# A minibinder for a Paenibacillus thioredoxin domain-containing protein

Target sequence: MKAVTERELLDRLEWLERLAGRKMEGEPVVVFLHTPFCGTCAAARKMLHIVEHILPDVEILEADVNFLPAVVNRYQIRSVPALMTAGSTPNKEPEVLYRMGSVEDILNFVRRVKP

Starting binder: NRLSPAIARSLHAALRILRADVRQMFREAEAAGGAGAELLRDAEFNADLYMFVLRDFHRLYPEEIDEYFRQLQ

Backbone model:
Amino acid sequence: MKAVTERELLDRLEWLERLAGRKMEGEPVVVFLHTPFCGTCAAARKMLHIVEHILPDVEILEADVNFLPAVVNRYQIRSVPALMTAGSTPNKEPEVLYRMGSVEDILNFVRRVKP
Amino acid sequence: NRLSPAIARSLHAALRILRADVRQMFREAEAAGGAGAELLRDAEFNADLYMFVLRDFHRLYPEEIDEYFRQLQ
């Protein structure tokens, strides 16, 4: 997974909003939200690392929510671990998954961001 | 549904790495003896994670995971 700053994440999210307004397709954002010293985040990270291998056309980003004050506030991130997806579908808000209980749950969630 | 051979090889390699890491964690915990309690808990946690991931992939891609198990023998 690629680590990103808040500016990099916001740039990608803002770009997708612009594409959606123009009814254009763009690469979706898939971002794993975590903190240091979070045991359930460590489990989720390892699971997502394996899952990446069967999603060759999806880039999964990661970011520490302690450095994401604007993202946390704007998208009302309640807890970590969390997986957030955003696409270019008009009038569709980013979605957040808090219960990464299985590979199937993660795959179904990620696949919803693509048409 | 089947994974392409290239994706299946990538999945198998990632699973082998996780398995090797878990086995190494148990060796380190054993070598630490009585001081290894935290290491043992970490090893057990990662072993459970490996088994959960295998279970889920086996449900989704049974043939690819059966082949993975054959490779381990």

All structures and outcomes here come from computation, not from laboratory measurement.

## The second helix

The first step puts glutamate in place of the binder's Leu60, and the variant ranks lower than the starting design. Leu60, at the end of the second helix, rests against the target's Glu104. The variant has no reliably modelled pose, but repulsion between neighboring carboxylates is a plausible cause.

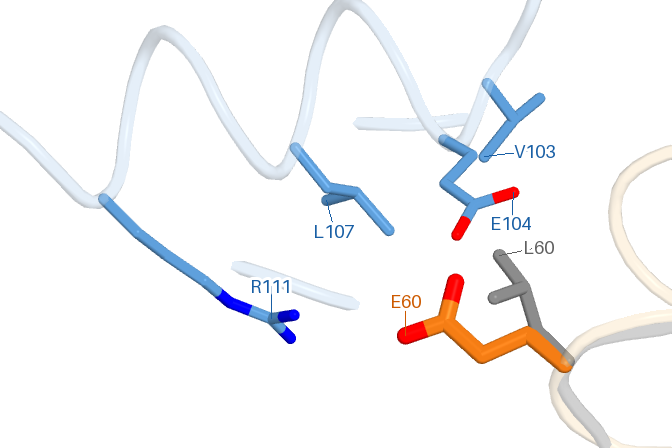
Glutamate (orange) in place of Leu60 (gray), overlaid on the earlier pose, with target Val103, Glu104, Leu107 and Arg111 in blue. Only one of the repeated predictions is pictured each time, with dashes for its possible hydrogen bonds; the discussion ignores those that don't recur across predictions.

Tyrosine in place of Leu60 is also computed to be unfavorable. Its pose is uncertain, so we cannot tell whether the contact with target Glu104 survives. Tyrosine is neutral, which suggests that side-chain shape matters here, beyond any effect of charge.

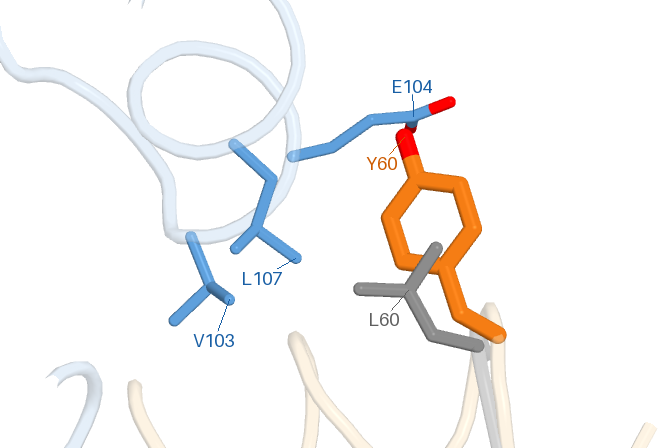
Tyrosine in place of Leu60, overlaid on the earlier pose, with target Val103, Glu104 and Leu107.

With valine in place of both Leu15 and Phe45, the binder underperforms in silico. Leu15, on the first helix, only grazes target Ile50, while Phe45, on the second, lies against target Ala43. Shorter side chains may fail to reach these partners, but the variant cannot be placed with confidence, and neither replacement is tested alone. The starting design remains the current lead.

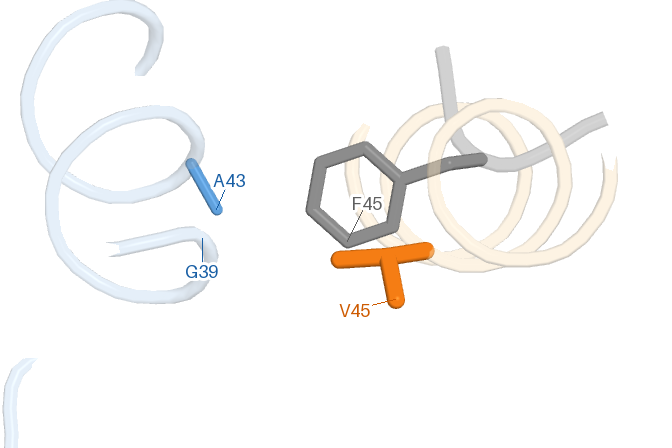
Valine in place of Phe45, with target Gly39 and Ala43.

## The first helix and its partners

The next step puts glutamate in place of both Ile17 and Asp21, and the modelled interaction gets much stronger. Neither original residue holds a steady contact with the target. Now Glu21 forms a salt bridge with target Lys46, and Glu17 brushes target His49. Elsewhere, binder Leu15 settles against target Ile50, while binder Tyr61 leaves target Ile54.

Glutamate is one methylene longer than aspartate, which probably brings the same charge within reach of the lysine, although the gain belongs to the pair. Both replacements are carried forward in the current lead.

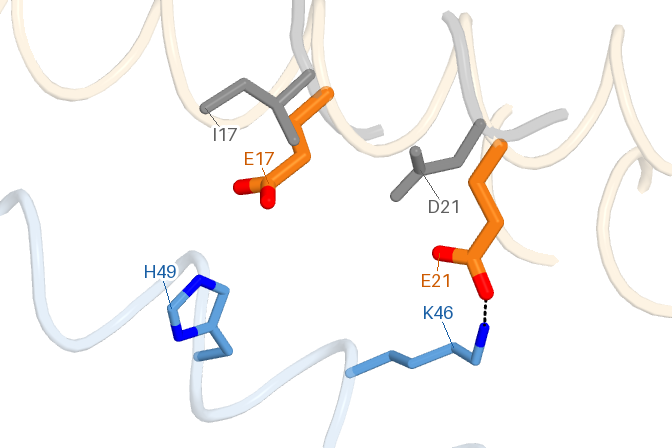
Glutamates in place of Ile17 and Asp21, with target Lys46 and His49.

Phenylalanine in place of the binder's Leu11 is predicted to destabilize the complex severely. Leu11 makes a hydrophobic contact with target Ile54, and no dependable pose emerges for the variant. The rigid ring may fit poorly in a space that suits leucine.

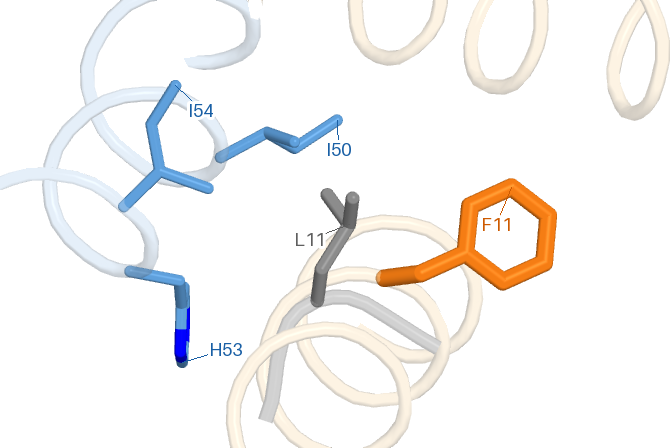
Phenylalanine in place of Leu11, overlaid on the earlier pose, with target Ile50, His53 and Ile54.

A binder with phenylalanine in place of Ile7 and leucine in place of Asp56 ranks far lower than the current lead. Ile7 nestles against target Ile54 and Pro56. Asp56, on the second helix, lies against target Ser102 and Val103 and hydrogen-bonds to the latter's backbone. Leucine's side chain cannot make that bond, and phenylalanine may crowd its neighbors. With the new pose unresolved, either replacement could be responsible.

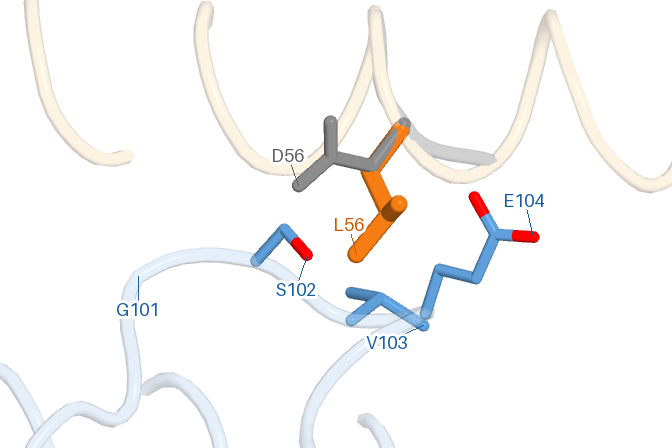
Leucine in place of Asp56, overlaid on the earlier pose, with target Gly101, Ser102, Val103 and Glu104.

Valine in place of the binder's Leu11 is computed to be highly unfavorable. There is again no trustworthy pose, but valine may be too short to reach target Ile54, and its beta branching suits a helix less well. Since both a larger and a smaller nonpolar residue fare badly, this position appears to need a particular shape.

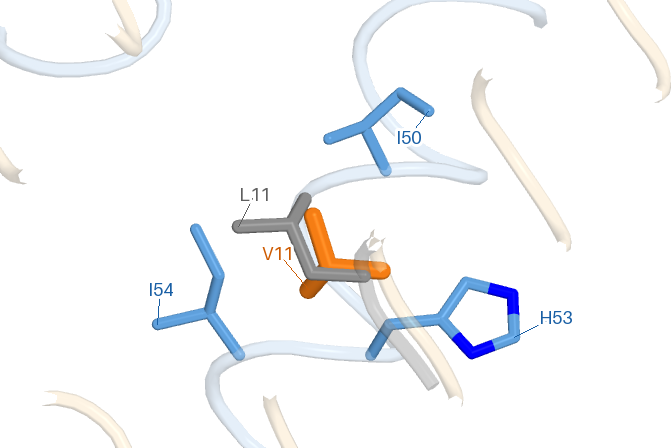
Valine in place of Leu11, with target Ile50, His53 and Ile54.

## Along the second helix

With glutamine in place of Phe52, the binder outperforms the current lead in silico. The phenylalanine has no lasting contact with the target, whereas Gln52 hydrogen-bonds to the backbone of Gly101 in a target loop. Loops often leave backbone groups free to pair with an amide, which may explain the gain. Binder Tyr61 also returns to target Ile54, although binder Asp56 now sits near the like charge of target Glu104. Gln52 is kept.

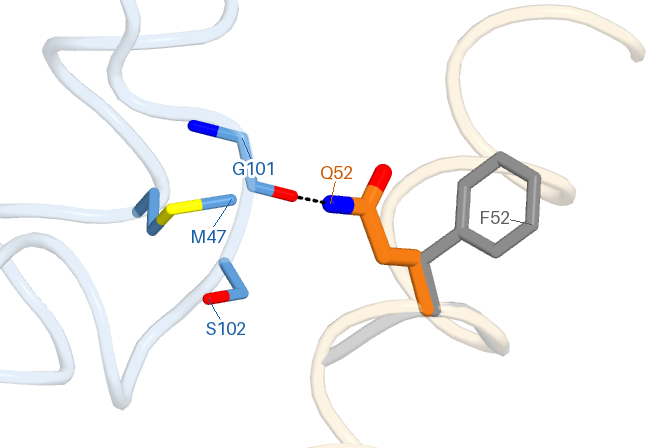
Glutamine in place of Phe52, with target Met47, Gly101 and Ser102.

Next come glutamine in place of the binder's Asn46 and methionine in place of its Val53, and the modelled interaction gets much weaker. Gln46 leans on target Lys46, which the asparagine only skims, and Met53 meets target Met47 and Ile50 just as the valine does. However, binder Leu15 and Leu18 both lose their hold on target Ile50. The longer side chains may push the first helix away, a cost apparently not repaid by separating binder Asp56 from target Glu104.

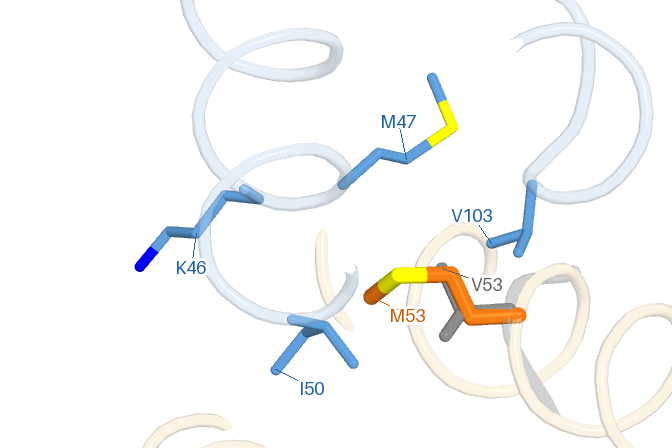
Methionine in place of Val53, with target Lys46, Met47, Ile50 and Val103.

Leucine in place of the binder's Phe57 is predicted to stabilize the complex. The ring presses against target Ile50, Val51, Ile54 and Val103, while leucine only lightly touches Ile50, Ile54 and Val103. Binder Val53 gains contact with target Val103, but binder Leu3, Leu18 and Asp56 lose their packing against target Ile54, Ile50 and Ser102, respectively. The smaller residue may relieve crowding, though the contacts do not clearly explain the result. Leu57 joins the current lead.

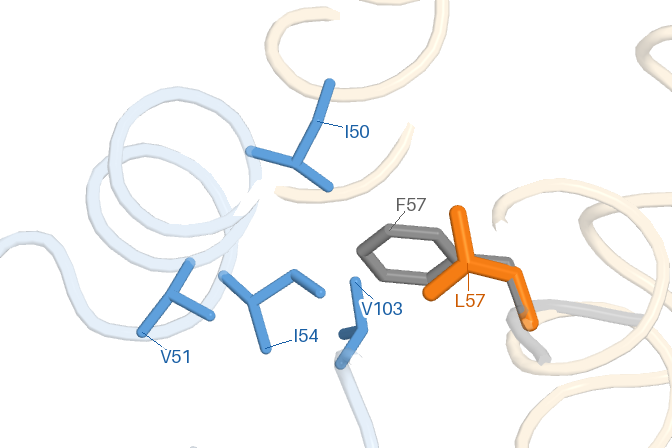
Leucine in place of Phe57, with target Ile50, Val51, Ile54 and Val103.

Glutamate in place of the binder's Leu39 leaves the ranking essentially unchanged. Neither side chain engages the target steadily from this part of the second helix, which probably explains why a new charge matters so little. The current lead keeps its leucine.

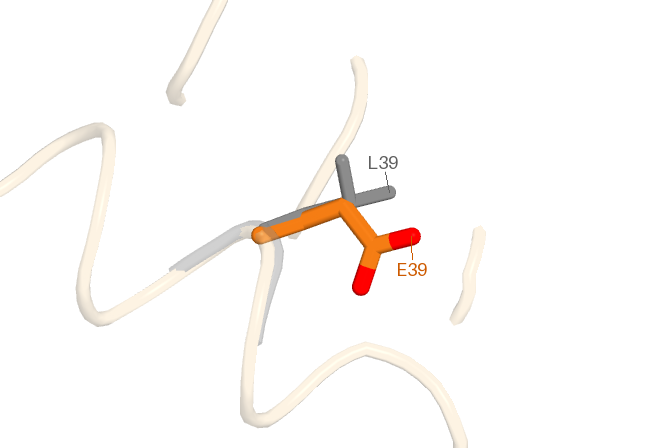
Glutamate in place of Leu39, with no target residue near enough to be drawn.

Histidine in place of the binder's Leu60 ranks lower. Both side chains rest against target Glu104, so the contacts offer no direct explanation. Taken with glutamate and tyrosine, the result suggests a preference for an aliphatic side chain, perhaps also reflecting how well leucine supports a helix.

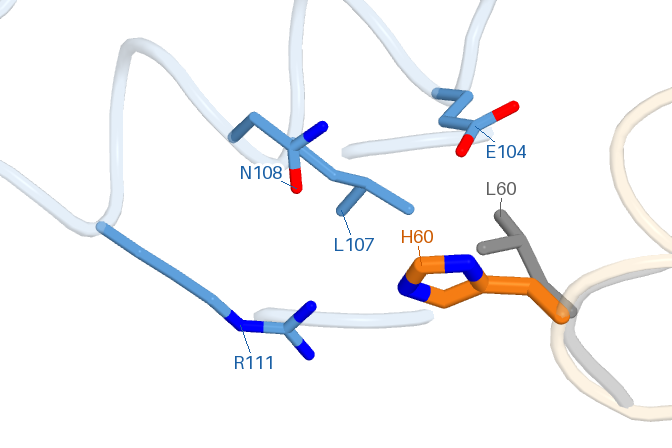
Histidine in place of Leu60, with target Glu104, Leu107, Asn108 and Arg111.

## Around the target's Lys46 and Val103

Lysine in place of Leu3, together with phenylalanine in place of Leu49, is computed to be strongly unfavorable. Leu3, in the binder's opening loop, has only glancing contact with target Ile54, while Leu49, on its second helix, sits among target Ala43, Lys46 and Met47. The variant's placement is uncertain. A charge near a nonpolar surface and a ring in a snug site are both possible causes.

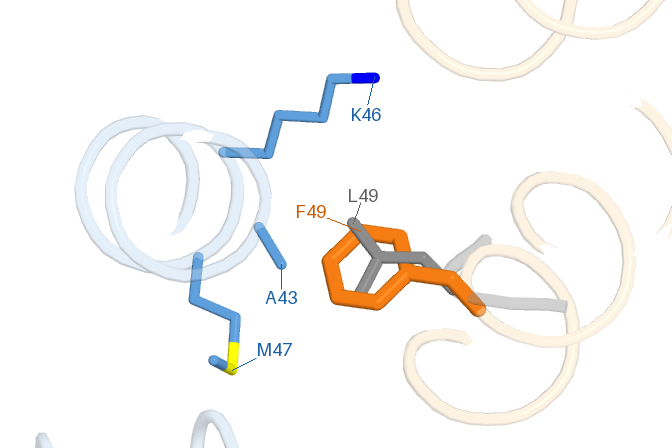
Phenylalanine in place of Leu49, with target Ala43, Lys46 and Met47.

Tryptophan in place of Leu49, as a single replacement, underperforms by a wide margin in silico. The indole retains contact with target Lys46 and Met47 but not Ala43. Binder Asn46 gains a hydrogen bond to target Lys46, while binder Glu21 loses its salt bridge to that lysine and binder Tyr61 loses a hydrogen bond to target Arg111. Extra bulk here seems to disturb even distant parts of the interface.

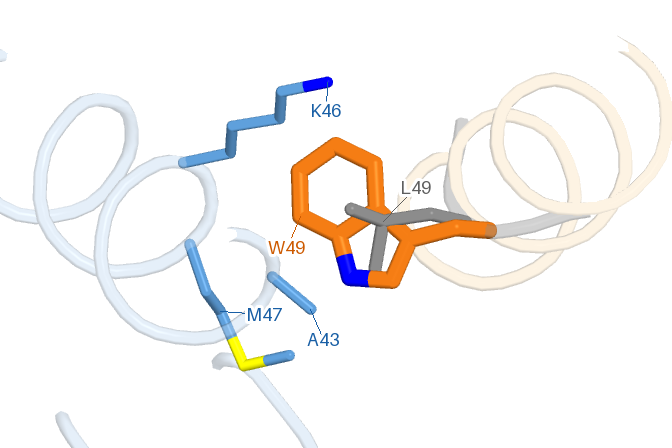
Tryptophan in place of Leu49, with target Ala43, Lys46 and Met47.

The following step puts aspartate in place of the binder's Glu21 and histidine in place of its Arg59, and is computed to be about neutral. The original residues form salt bridges with target Lys46 and Glu104, respectively. Asp21 has no steady partner, and His59 scarcely reaches Glu104. The contacts do not explain why these losses cost so little, and the result cautions against crediting the earlier gain to Glu21 alone. The current lead stays as it is.

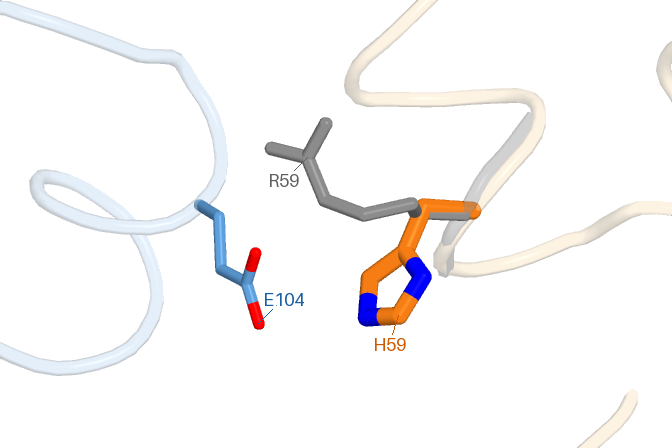
Histidine in place of Arg59, with target Glu104.

Asparagine in place of the binder's Ala14 and glutamine in place of its Asp56 are together predicted to destabilize the complex greatly. On the first helix, Asn14 keeps alanine's contact with target His53 and adds a hydrogen bond to target His49. Gln56 keeps the bond to the backbone of target Val103, adds one to that of Gly101 and lies against Ser102. Binder Leu57 also closes onto target Ile50.

These added contacts do not account for the outcome. Stripping water from polar groups may cost more than the new bonds return, and asparagine favors a helix less than alanine does.

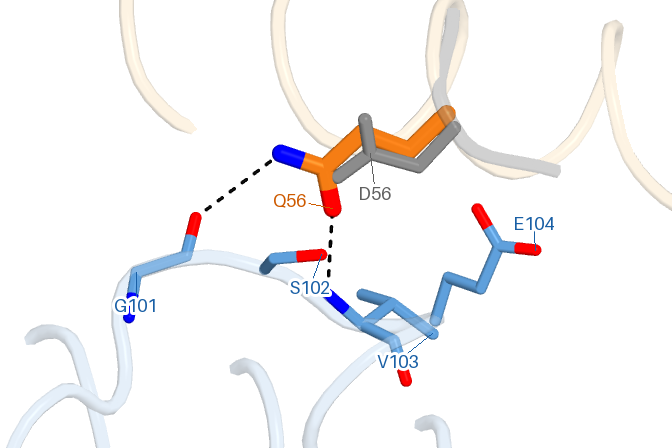
Glutamine in place of Asp56, with target Gly101, Ser102, Val103 and Glu104.

## The whole interface

The best design of the series ranks far higher than the start and has a confidently predicted interface. It carries glutamates in place of Ile17 and Asp21, glutamine in place of Phe52 and leucine in place of Phe57.

Final binder: NRLSPAIARSLHAALRELRAEVRQMFREAEAAGGAGAELLRDAEFNADLYMQVLRDLHRLYPEEIDEYFRQLQ

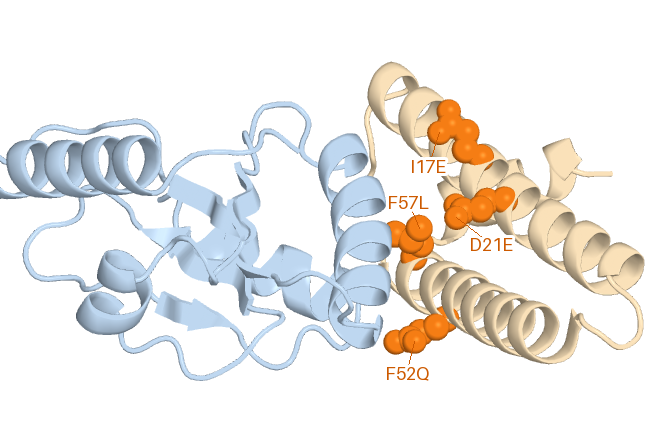
The final complex, with the target pale blue, the binder pale orange and the side chains that differ from the start as orange spheres.

The predictions favor closely fitted nonpolar side chains along the target surface from Ala43 to Pro56. On the binder's first helix, Ile7 and Leu11 cover target Ile54, while the small Ser10 and Ala14 meet target His53. On the second, Phe45 and Leu49 cover the area around target Ala43, and Val53 spans target Ile50 and Val103. Leucine is preferred over the alternatives tried at binder positions 11, 49, 57 and 60.

Around this core, the models favor polar side chains that reach the target's backbone, with binder Gln52 bonding to Gly101 and binder Asp56 to Val103. Binder Tyr61 adds packing against target Ile54 and a hydrogen bond to target Arg111. Glutamates at binder positions 17 and 21 are favored as a pair, although the salt bridges to target Lys46 and Glu104 appear dispensable when removed together.

The predictions argue against aromatic bulk at binder positions 11 and 49, a shorter side chain at 11, and acidic or aromatic residues at 60. They also disfavor jointly enlarging positions 46 and 53, or 14 and 56, even where this adds local contacts.